An antibody Fv against a peptidylprolyl isomerase

A tryptophan at the very end of the target chain was the most distinctive residue of this site, its indole ring surrounded by side chains from both antibody chains. The target was a peptidylprolyl isomerase from Paramormyrops kingsleyae. All structures and outcomes here were predicted computationally, and none was tested by experiment.

Target sequence: DTVVLQDLALGEGRGVERGDSLEVSYTGYLLQNHVFDSTHGRGKPLRLRLGAGKAVKGLEEGILGLQKGGRRLLVVPPCLGYGSQGIPNLVPANSTLIFETSIGLESTSISILHFIHLLDAFIQSILW

Starting design: VH: EVQLVQSGAEVKKPGESLKISCKGSGYDFAKLPVGWVRQMPGKGLEWMGIIKALYNLIRYSPSFQGQVTISADKSISTAYLQWSSLKASDTAMYYCARTSDNPTTLALWGRGTLVTVSS VL: QSVLTQPPSVSGAPGQRVTISCTGSSSNIGGGNEVHWYQQLPGTAPKLLIYGNNKRPSGVPDRFSGSKSGTSASLAITGLQAEDEADYYCQSNEDTYGPNLVFGTGTKVTVL

Predicted structure:
């Protein structure tokens, strides 16, 4: 099983490779447009070494090749996410995850609710 | 051989629960949606809903939302349709059908599971 | 919920041509959604007969043909044979992202 990805904006330079140490900004959604986690809400990006298992497998696989200045949408099947266990009170069992990702700290001023509605319709047409 | 094998006929009483199954073989079960179709005795085909097991992505017909539960276990390539409390009006033939690469086309059909609900 | 309207029955003699209409609305067929057709022989499960308005799966004779125009579709059976006696259903999708299937009311074809 694989992560579905769509670059929303292309960046420049060398893309992320296995073994890189980097900072990733993201917002994570459930299929019903519920945000379950966001680095933007915490005010700092996630620091990770790619391949060390700190983030769900689908996030780590999905950001391979992502460039600075780029934005990427990821659709992560449950087997590459939190699986049948989920996260109690936060991510139900067998949840598909959607991530909007970028490298480093990124500020976005576009209405998240409006974006989520447009994104949901687009993702629903792709995932089937 | 590519096929859908449905569980056997059921005779139940009103108020009982039921879970019927549809096992897909000969293809990558998780990647192609499986739909459920009801046919009441002497009546036409009614779409109930559909599941893509890879994403646990489920859509119900408005007529069946809240009336049944559709689920799947991709580890055993099986889709399910279940009722928490059967009614006599649930008496029908229930087909599962797998889509083609076009998720609106039902390309492969099971033989059906006859469910009879009577007191 | 909408439904696609079909005549309850049509009949023809062996060798003749019969047609089955399938009438939808702007919210399904008229929204650019494809029409598929299924044949259900007596006592059997449905099988796909026509997909994508006018395409035949392998094994379906070329005497079965489909078309779509506006909010309606049509299935034609030429060279009608006794084994064509069955129920026929059209099916389309509501104009939504992803599957939201709608079946026709069904047509019984009788061979005289």
């Amino acid at each position: 099983d694989t992560v579905v990805l769509q670059d929303l904006a292309l960046g420049e330079g060398r893309g992320v490779e296995r073994g890189d140490s980097l900072e990733v900004s993201y917002t994570g959604y459930l299929l019903q447009n519920h945000v379950f986690d966001s680095t933007h809400g915490r005010g700092k990006p996630l620091r990770l070494r790619l391949g060390a298992g700190k983030a769900v497998k689908g996030l780590e696989e999905g950001i391979l090749g992502l460039q600075k200045g780029g934005r990427r949408l990821l659709v992560v099947p449950p087997c590459l996410g939190y699986g049948s266990q989920g996260i109690p009170n936060l991510v139900p069992a067998n949840s598909t995850l959607i991530f909007e990702t970028s490298i480093g700290l990124e500020s976005t001023s576009i209405s998240i609710l409006h974006f989520i509605h447009l994104l949901d319709a687009f993702i629903q047409s792709i995932l089937w | 051989e590519v096929q859908l094998v449905q569980s056997g006929a059921e005779v139940k009483k009103p108020g009982e629960s039921l879970k019927i199954s549809c096992k897909g073989s000969g293809y990558d079960f998780a990647k192609l949606p499986v739909g459920w179709v009801r046919q009441m005795p002497g009546k036409g085909l009614e779409w109930m809903g559909i599941i893509k097991a890879l994403y646990n992505l489920i859509r119900y017909s408005p007529s069946f939302q809240g009336q049944v539960t559709i689920s799947a276990d991709k580890s055993i390539s099986t889709a399910y349709l279940q009722w928490s409390s059967l009614k006599a009006s649930d008496t029908a033939m229930y087909y599962c059908a797998r889509t083609s690469d076009n998720p609106t086309t039902l390309a492969l059909w099971g033989r059906g599971t006859l469910v009879t609900v009577s007191s | 919920q909408s439904v696609l309207t079909q005549p309850p029955s049509v009949s023809g003699a062996p060798g003749q041509r019969v047609t089955i209409s399938c009438t939808g609305s702007s919210s399904n067929i008229g929204g650019g959604n494809e029409v598929h057709w299924y044949q259900q022989l007596p006592g059997t499960a449905p099988k796909l007969l026509i997909y994508g308005n006018n395409k035949r799966p392998s094994g379906v004779p070329d005497r079965f043909s489909g078309s779509k125009s506006g909010t309606s579709a049509s299935l034609a059976i030429t060279g009608l044979q006794a084994e064509d006696e069955a129920d026929y259903y059209c099916q389309s999708n509501e104009d939504t992202y992803g599957p939201n299937l709608v079946f026709g009311t069904g047509t019984k074809v009788t061979v005289l």

Antibody residues are marked HC (heavy chain) or LC (light chain) and numbered sequentially along each chain; unmarked residues are the target's. Each round began from the parent sequence, the best design up to that point.

Round 1 made the replacement HC Tyr55→Leu in CDR-H2. The tyrosine had rested against Val75, Pro77, Thr96 and Leu127, its backbone hydrogen-bonded to Thr96. The variant came out behind in the prediction and was dropped. It had no reliable pose, perhaps because leucine could not cover this largely nonpolar patch as a ring did.

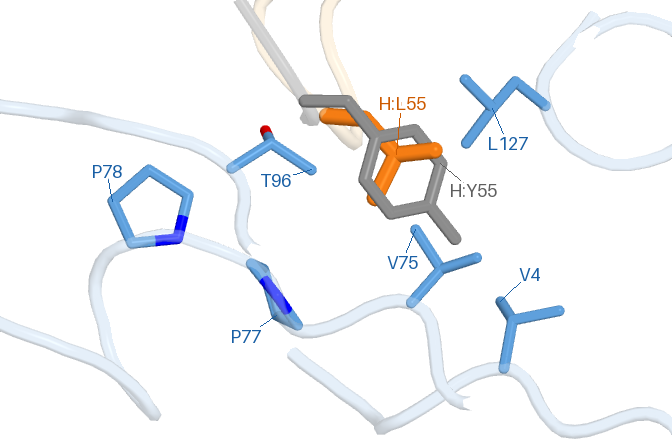
HC Tyr55→Leu, with the old side chain gray, the new one orange, and target residues including Val75, Pro77 and Leu127 blue. Here and below, any dashes link polar atoms that lie close in one sampled model; the text goes by what most predictions agree on, which may be fewer bonds.

Round 2 combined HC Tyr55→Trp, HC Leu57→Ile and HC Ile58→Arg, all in CDR-H2. The tyrosine had occupied that patch, the leucine had touched Leu127 and Trp128, and the isoleucine had only grazed Trp128. This design came out ahead and became the parent sequence. HC Trp55 kept the backbone bond to Thr96, reached Val4 and Val76, and added a hydrogen bond to the backbone of Leu127. The other two positions kept their contacts, while HC Arg59 lost its packing against Trp128. The larger indole, with its NH donor, plausibly helped, though its effect was not isolated.

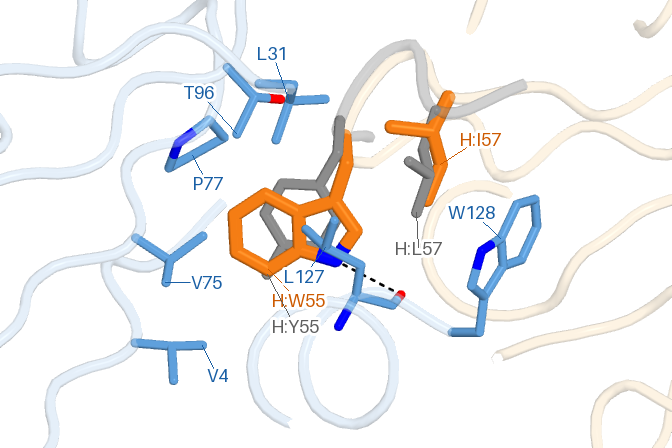
HC Tyr55→Trp and HC Leu57→Ile near Val4, Val75, Leu127 and Trp128.

Round 3 tried HC Leu54→Tyr in the same loop, where leucine had touched only Asp1. The prediction put it far ahead, and it was carried forward. Tyrosine lay against both Asp1 and Pro77 and hydrogen-bonded to the backbone of Thr2, although HC Lys52 stopped packing against Leu127. A ring suited to the face of a proline, tipped with a hydroxyl able to pair with backbone, probably explained the gain.

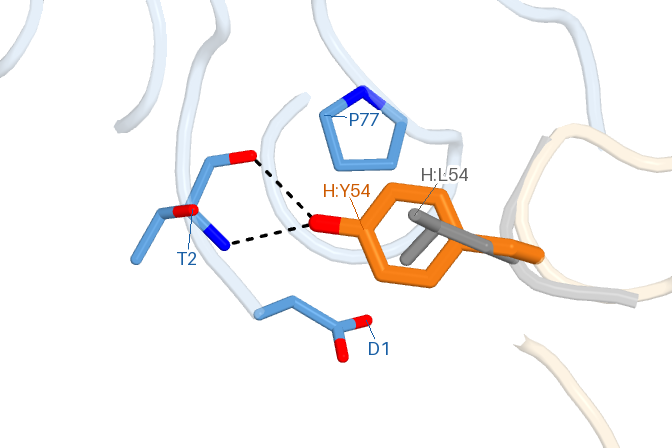
HC Leu54→Tyr beside Asp1, Thr2 and Pro77.

Round 4 paired HC Tyr54→Leu with HC Ile57→Leu. The tyrosine had engaged Asp1, Thr2 and Pro77, and the isoleucine Leu127 and Trp128. The pair fell far behind. HC Leu54 retained only Asp1, while HC Leu57 added Leu31 and HC Arg59 returned to Trp128. Given round 3, losing the tyrosine likely outweighed that extra packing.

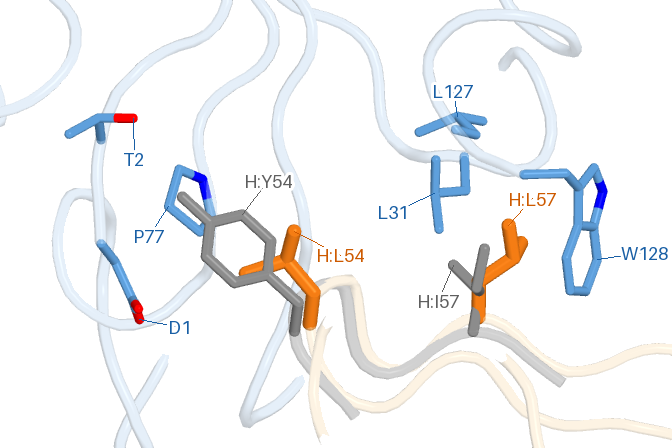
HC Tyr54→Leu and HC Ile57→Leu with Asp1, Leu31, Pro77 and Leu127.

Round 5 introduced HC Ile51→Tyr, LC Tyr97→Asn and LC Pro99→Ala. The isoleucine had grazed Trp128; in CDR-L3, the tyrosine had leaned on Ala121 and Gln124, and the proline on Trp128. The result came out far behind, with no dependable placement on the target. Shrinking the light-chain contacts or crowding CDR-H2 could each have contributed.

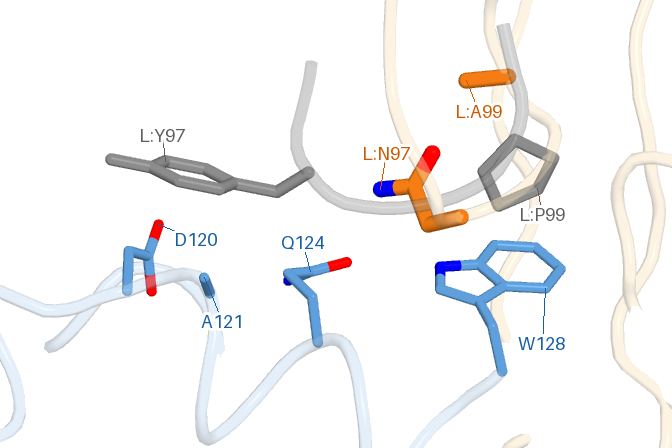
LC Tyr97→Asn and LC Pro99→Ala, overlaid on the earlier pose near Ala121, Gln124 and Trp128.

Round 6 brought HC Asp28→Thr, HC Trp55→Leu and LC Asn93→Tyr. Only the tryptophan had made steady contacts, across the patch around Val75 and Leu127. This variant also finished far behind, and its pose was uncertain. As in round 1, leucine may have been too small, though the accompanying replacements could have mattered.

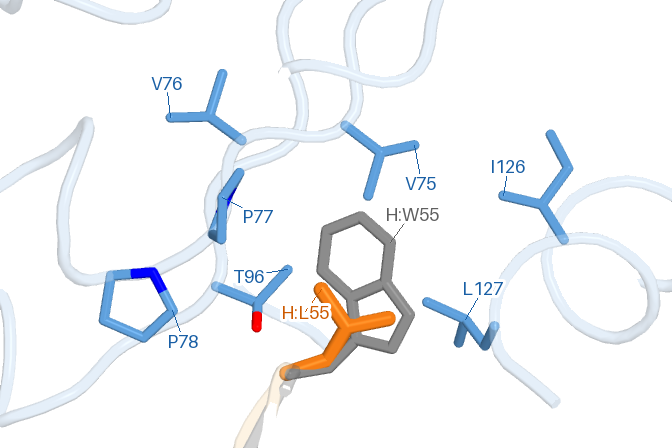
HC Trp55→Leu against Val75, Val76, Pro77 and Leu127.

Round 7 tested HC Pro33→Gly and HC Tyr54→Lys. The CDR-H1 proline had flanked Trp128, and the tyrosine had spanned Asp1, Thr2 and Pro77. The design came out behind. Glycine made no lasting contact, and lysine merely brushed the tyrosine's partners and Pro78. A positive charge near Asp1 apparently could not make up for the packing lost at both positions.

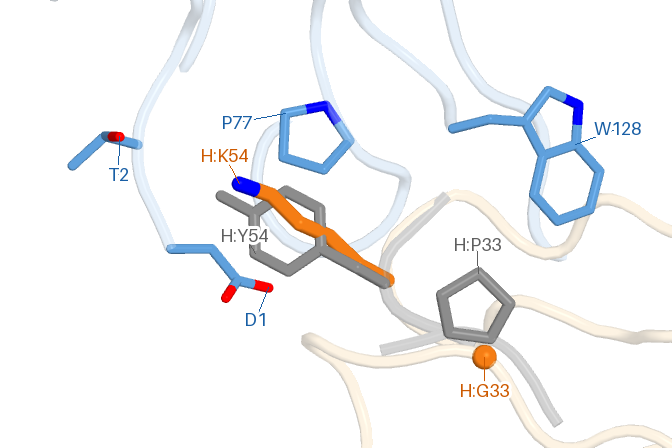
HC Pro33→Gly and HC Tyr54→Lys with Asp1, Thr2, Pro77 and Trp128.

Round 8 joined HC Ile51→Ala to LC Tyr97→Lys. The isoleucine had scarcely reached Trp128, while the tyrosine had lain on Ala121 and Gln124. The variant moved ahead in the prediction, and both replacements entered the parent sequence. LC Lys97 packed against the helical residues Asp120 and Gln124 and formed a salt bridge with Asp120. HC Ala51 stayed marginal, and HC Arg59 lost a hydrogen bond to Gln124. The new charge pair was the likelier cause, but the alanine's share remained unknown.

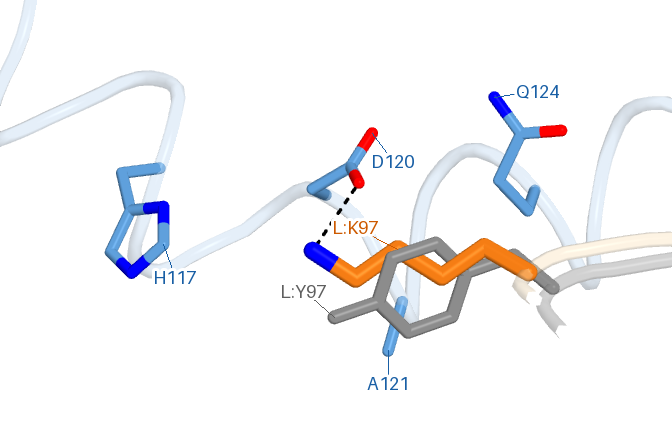
LC Tyr97→Lys facing His117, Asp120, Ala121 and Gln124.

Round 9 made HC Tyr54→Trp and HC Arg59→Gln. The tyrosine had bonded to Thr2 while touching Asp1 and Pro77; the arginine, in this parent sequence, had lain against Trp128. The design landed far behind and could not be placed reliably. Tryptophan may have been too bulky or missed the hydroxyl's bond, and glutamine may have covered Trp128 less well.

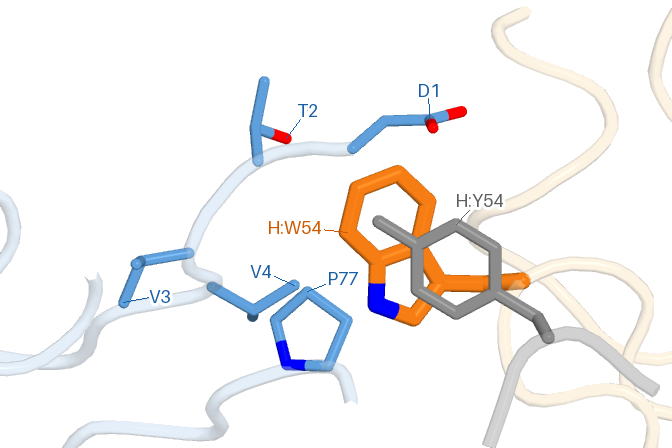
HC Tyr54→Trp near Asp1, Thr2, Val4 and Pro77.

Round 10 combined HC Trp55→Phe, HC Ile57→Leu and HC Arg58→Ile. The tryptophan had filled the nonpolar patch, the isoleucine had met Leu127 and Trp128, and the arginine had skimmed Trp128. The prediction placed it far behind. HC Phe55 lost Val4, Val76 and the hydrogen bond to Leu127; the other two positions kept their contacts, and HC Lys52 gained a bond to the backbone of Trp128. This suggested that a smaller ring without a donor was insufficient.

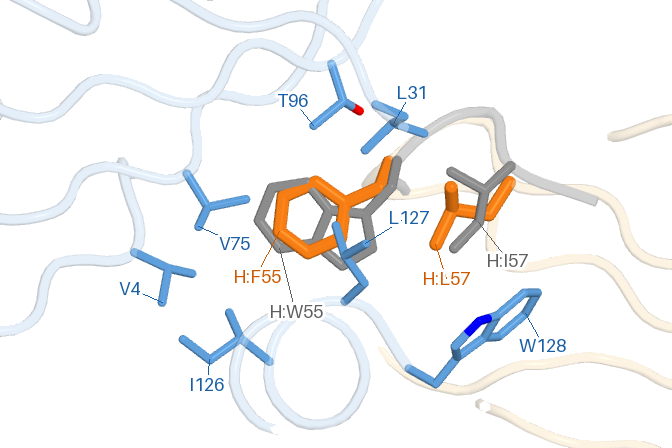
HC Trp55→Phe and HC Ile57→Leu with Val4, Val75, Leu127 and Trp128.

Round 11 changed one CDR-H2 residue, HC Asn56→Gly. The asparagine had hydrogen-bonded to the backbone of Asn94 in a target loop. Glycine came out far behind, making only glancing contact with Pro78 and Asn94. The missing bond probably mattered, and glycine may also have loosened the antibody loop.

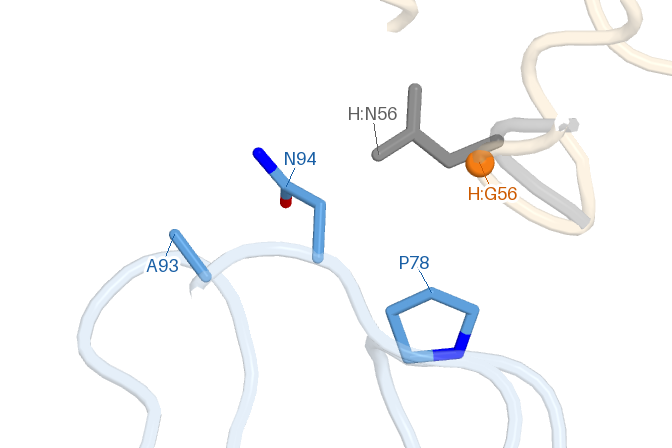
HC Asn56→Gly beside Pro78, Ala93 and Asn94.

Round 12 tried HC Pro33→Ile, HC Tyr54→Trp and HC Pro103→Ile. Both prolines had bordered Trp128, and the tyrosine had held Asp1, Thr2 and Pro77. The variant trailed far behind, without a trustworthy pose. Tryptophan was again a suspect, as was crowding of Trp128 by branched side chains.

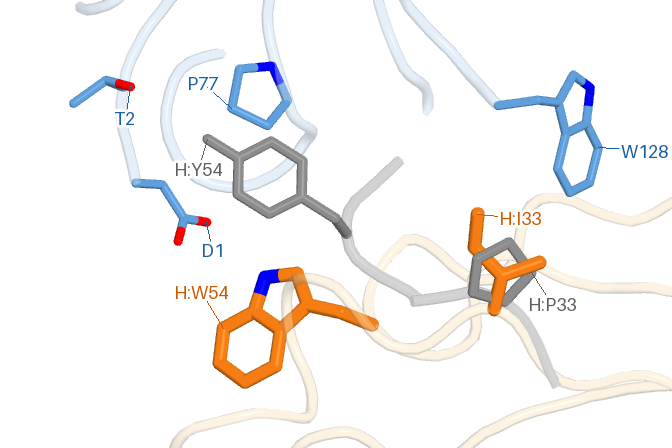
HC Pro33→Ile and HC Tyr54→Trp, overlaid on the earlier pose near Asp1, Pro77 and Trp128.

Round 13 paired HC Ala51→Val with HC Trp55→Met. The alanine had hardly touched Trp128, whereas the tryptophan had stretched from Val4 to Leu127. This design came out far behind, its placement unresolved. Flexible methionine presumably reproduced neither the indole's broad surface nor its hydrogen bond, though valine could have contributed.

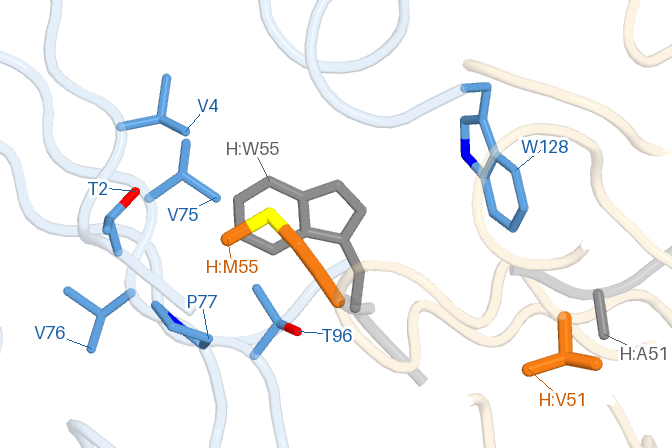
HC Ala51→Val and HC Trp55→Met with Val4, Val75, Pro77 and Trp128.

Round 14 introduced HC Ala51→Trp, HC Arg58→Ile and LC Lys97→Tyr. The heavy-chain residues had grazed Trp128, and the lysine had paired with Asp120. Together they put the design far behind in the prediction. No reliable pose emerged, but tyrosine could not supply a salt bridge, and the bulky tryptophan may have distorted CDR-H2.

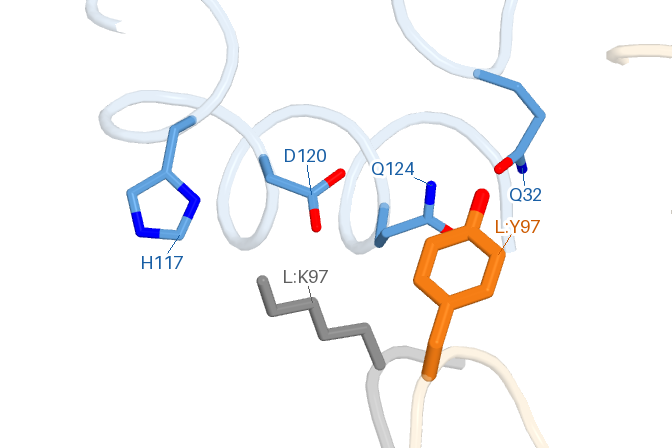
LC Lys97→Tyr, overlaid on the earlier pose near His117, Asp120 and Gln124.

Round 15 tested HC Pro103→Ser in CDR-H3, where proline had rested on Trp128. The variant came out about level, and the parent sequence was retained. Serine still lay against Trp128, suggesting that this contact did not depend on the proline ring.

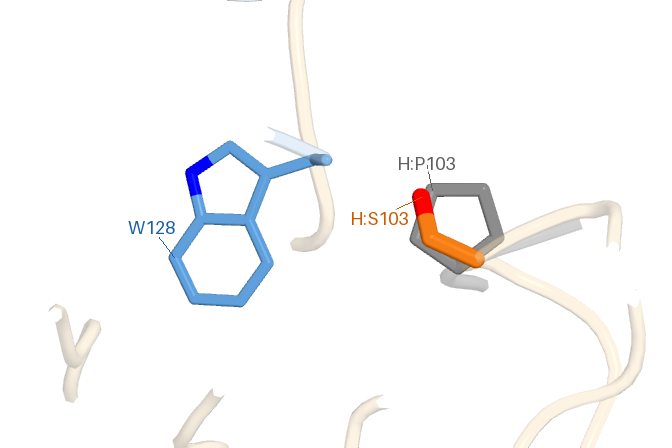
HC Pro103→Ser beside Trp128.

Round 16 made HC Ile57→Phe, LC Lys97→Tyr and LC Pro99→Trp. The isoleucine had contacted Leu127 and Trp128, the lysine Asp120 and Gln124, and the proline Trp128. The design dropped far behind and had no clear pose. Large rings may have crowded Trp128, compounding the loss of the charge pair.

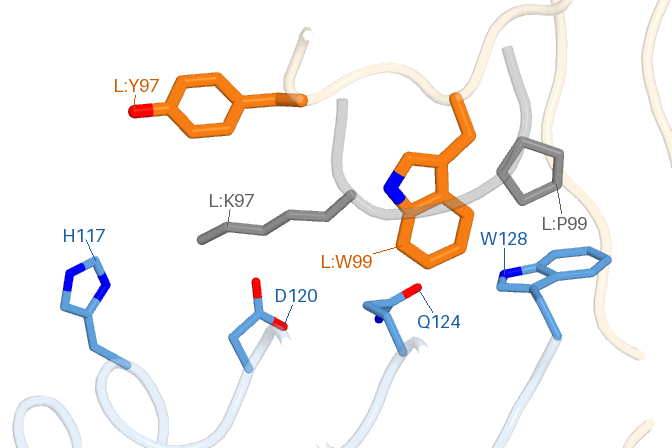
LC Lys97→Tyr and LC Pro99→Trp, overlaid on the earlier pose near Asp120, Gln124 and Trp128.

Round 17 combined HC Pro33→Ile and HC Ile57→Val. Both old residues had touched Trp128, and the isoleucine also Leu127. The prediction left this variant far behind. Without a dependable pose, contacts could not explain why, although a poorer fit around Trp128 was plausible.

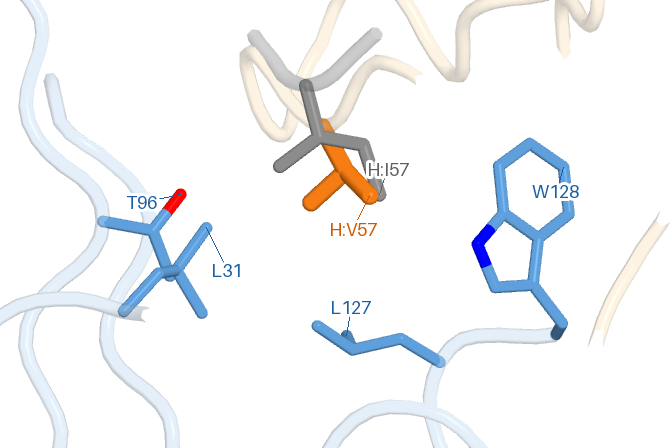
HC Ile57→Val near Leu31, Thr96, Leu127 and Trp128.

The best design overall was that of round 8, carrying HC Ile51→Ala, HC Leu54→Tyr, HC Tyr55→Trp, HC Leu57→Ile, HC Ile58→Arg and LC Tyr97→Lys. It came out far ahead of the starting design, with a confidently predicted interface.

Final design: VH: EVQLVQSGAEVKKPGESLKISCKGSGYDFAKLPVGWVRQMPGKGLEWMGIAKAYWNIRRYSPSFQGQVTISADKSISTAYLQWSSLKASDTAMYYCARTSDNPTTLALWGRGTLVTVSS VL: QSVLTQPPSVSGAPGQRVTISCTGSSSNIGGGNEVHWYQQLPGTAPKLLIYGNNKRPSGVPDRFSGSKSGTSASLAITGLQAEDEADYYCQSNEDTKGPNLVFGTGTKVTVL

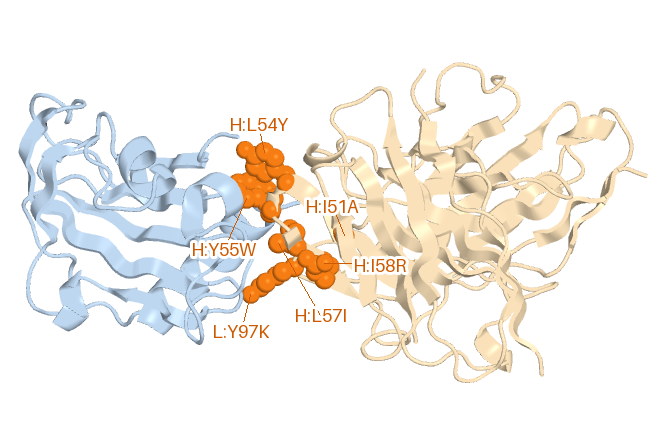
The whole final complex, with the target pale blue, the antibody pale orange, and side chains that differ from the start as orange spheres.

For this target, the predictions favored an interface carried by CDR-H2: HC Tyr54 against Asp1 and Pro77, HC Trp55 across the nonpolar patch around Val75, and HC Asn56 beside Asn94. Each offered a side-chain hydrogen bond to target backbone. Single replacements supported HC Tyr54 and HC Asn56 directly, while the case for HC Trp55, and for the positive charge of LC Lys97 opposite Asp120, rested on combined replacements.

Around Trp128, the predictions favored keeping the compact nonpolar side chains of HC Pro33, HC Ile57 and LC Pro99, alongside the unvaried HC Ile50 and HC Lys52; HC Pro103 tolerated serine. The designs to avoid were those that exchanged HC Tyr54 for leucine, lysine or tryptophan, shrank HC Trp55, stripped HC Asn56 of its side chain, or added bulk around the target's terminal tryptophan.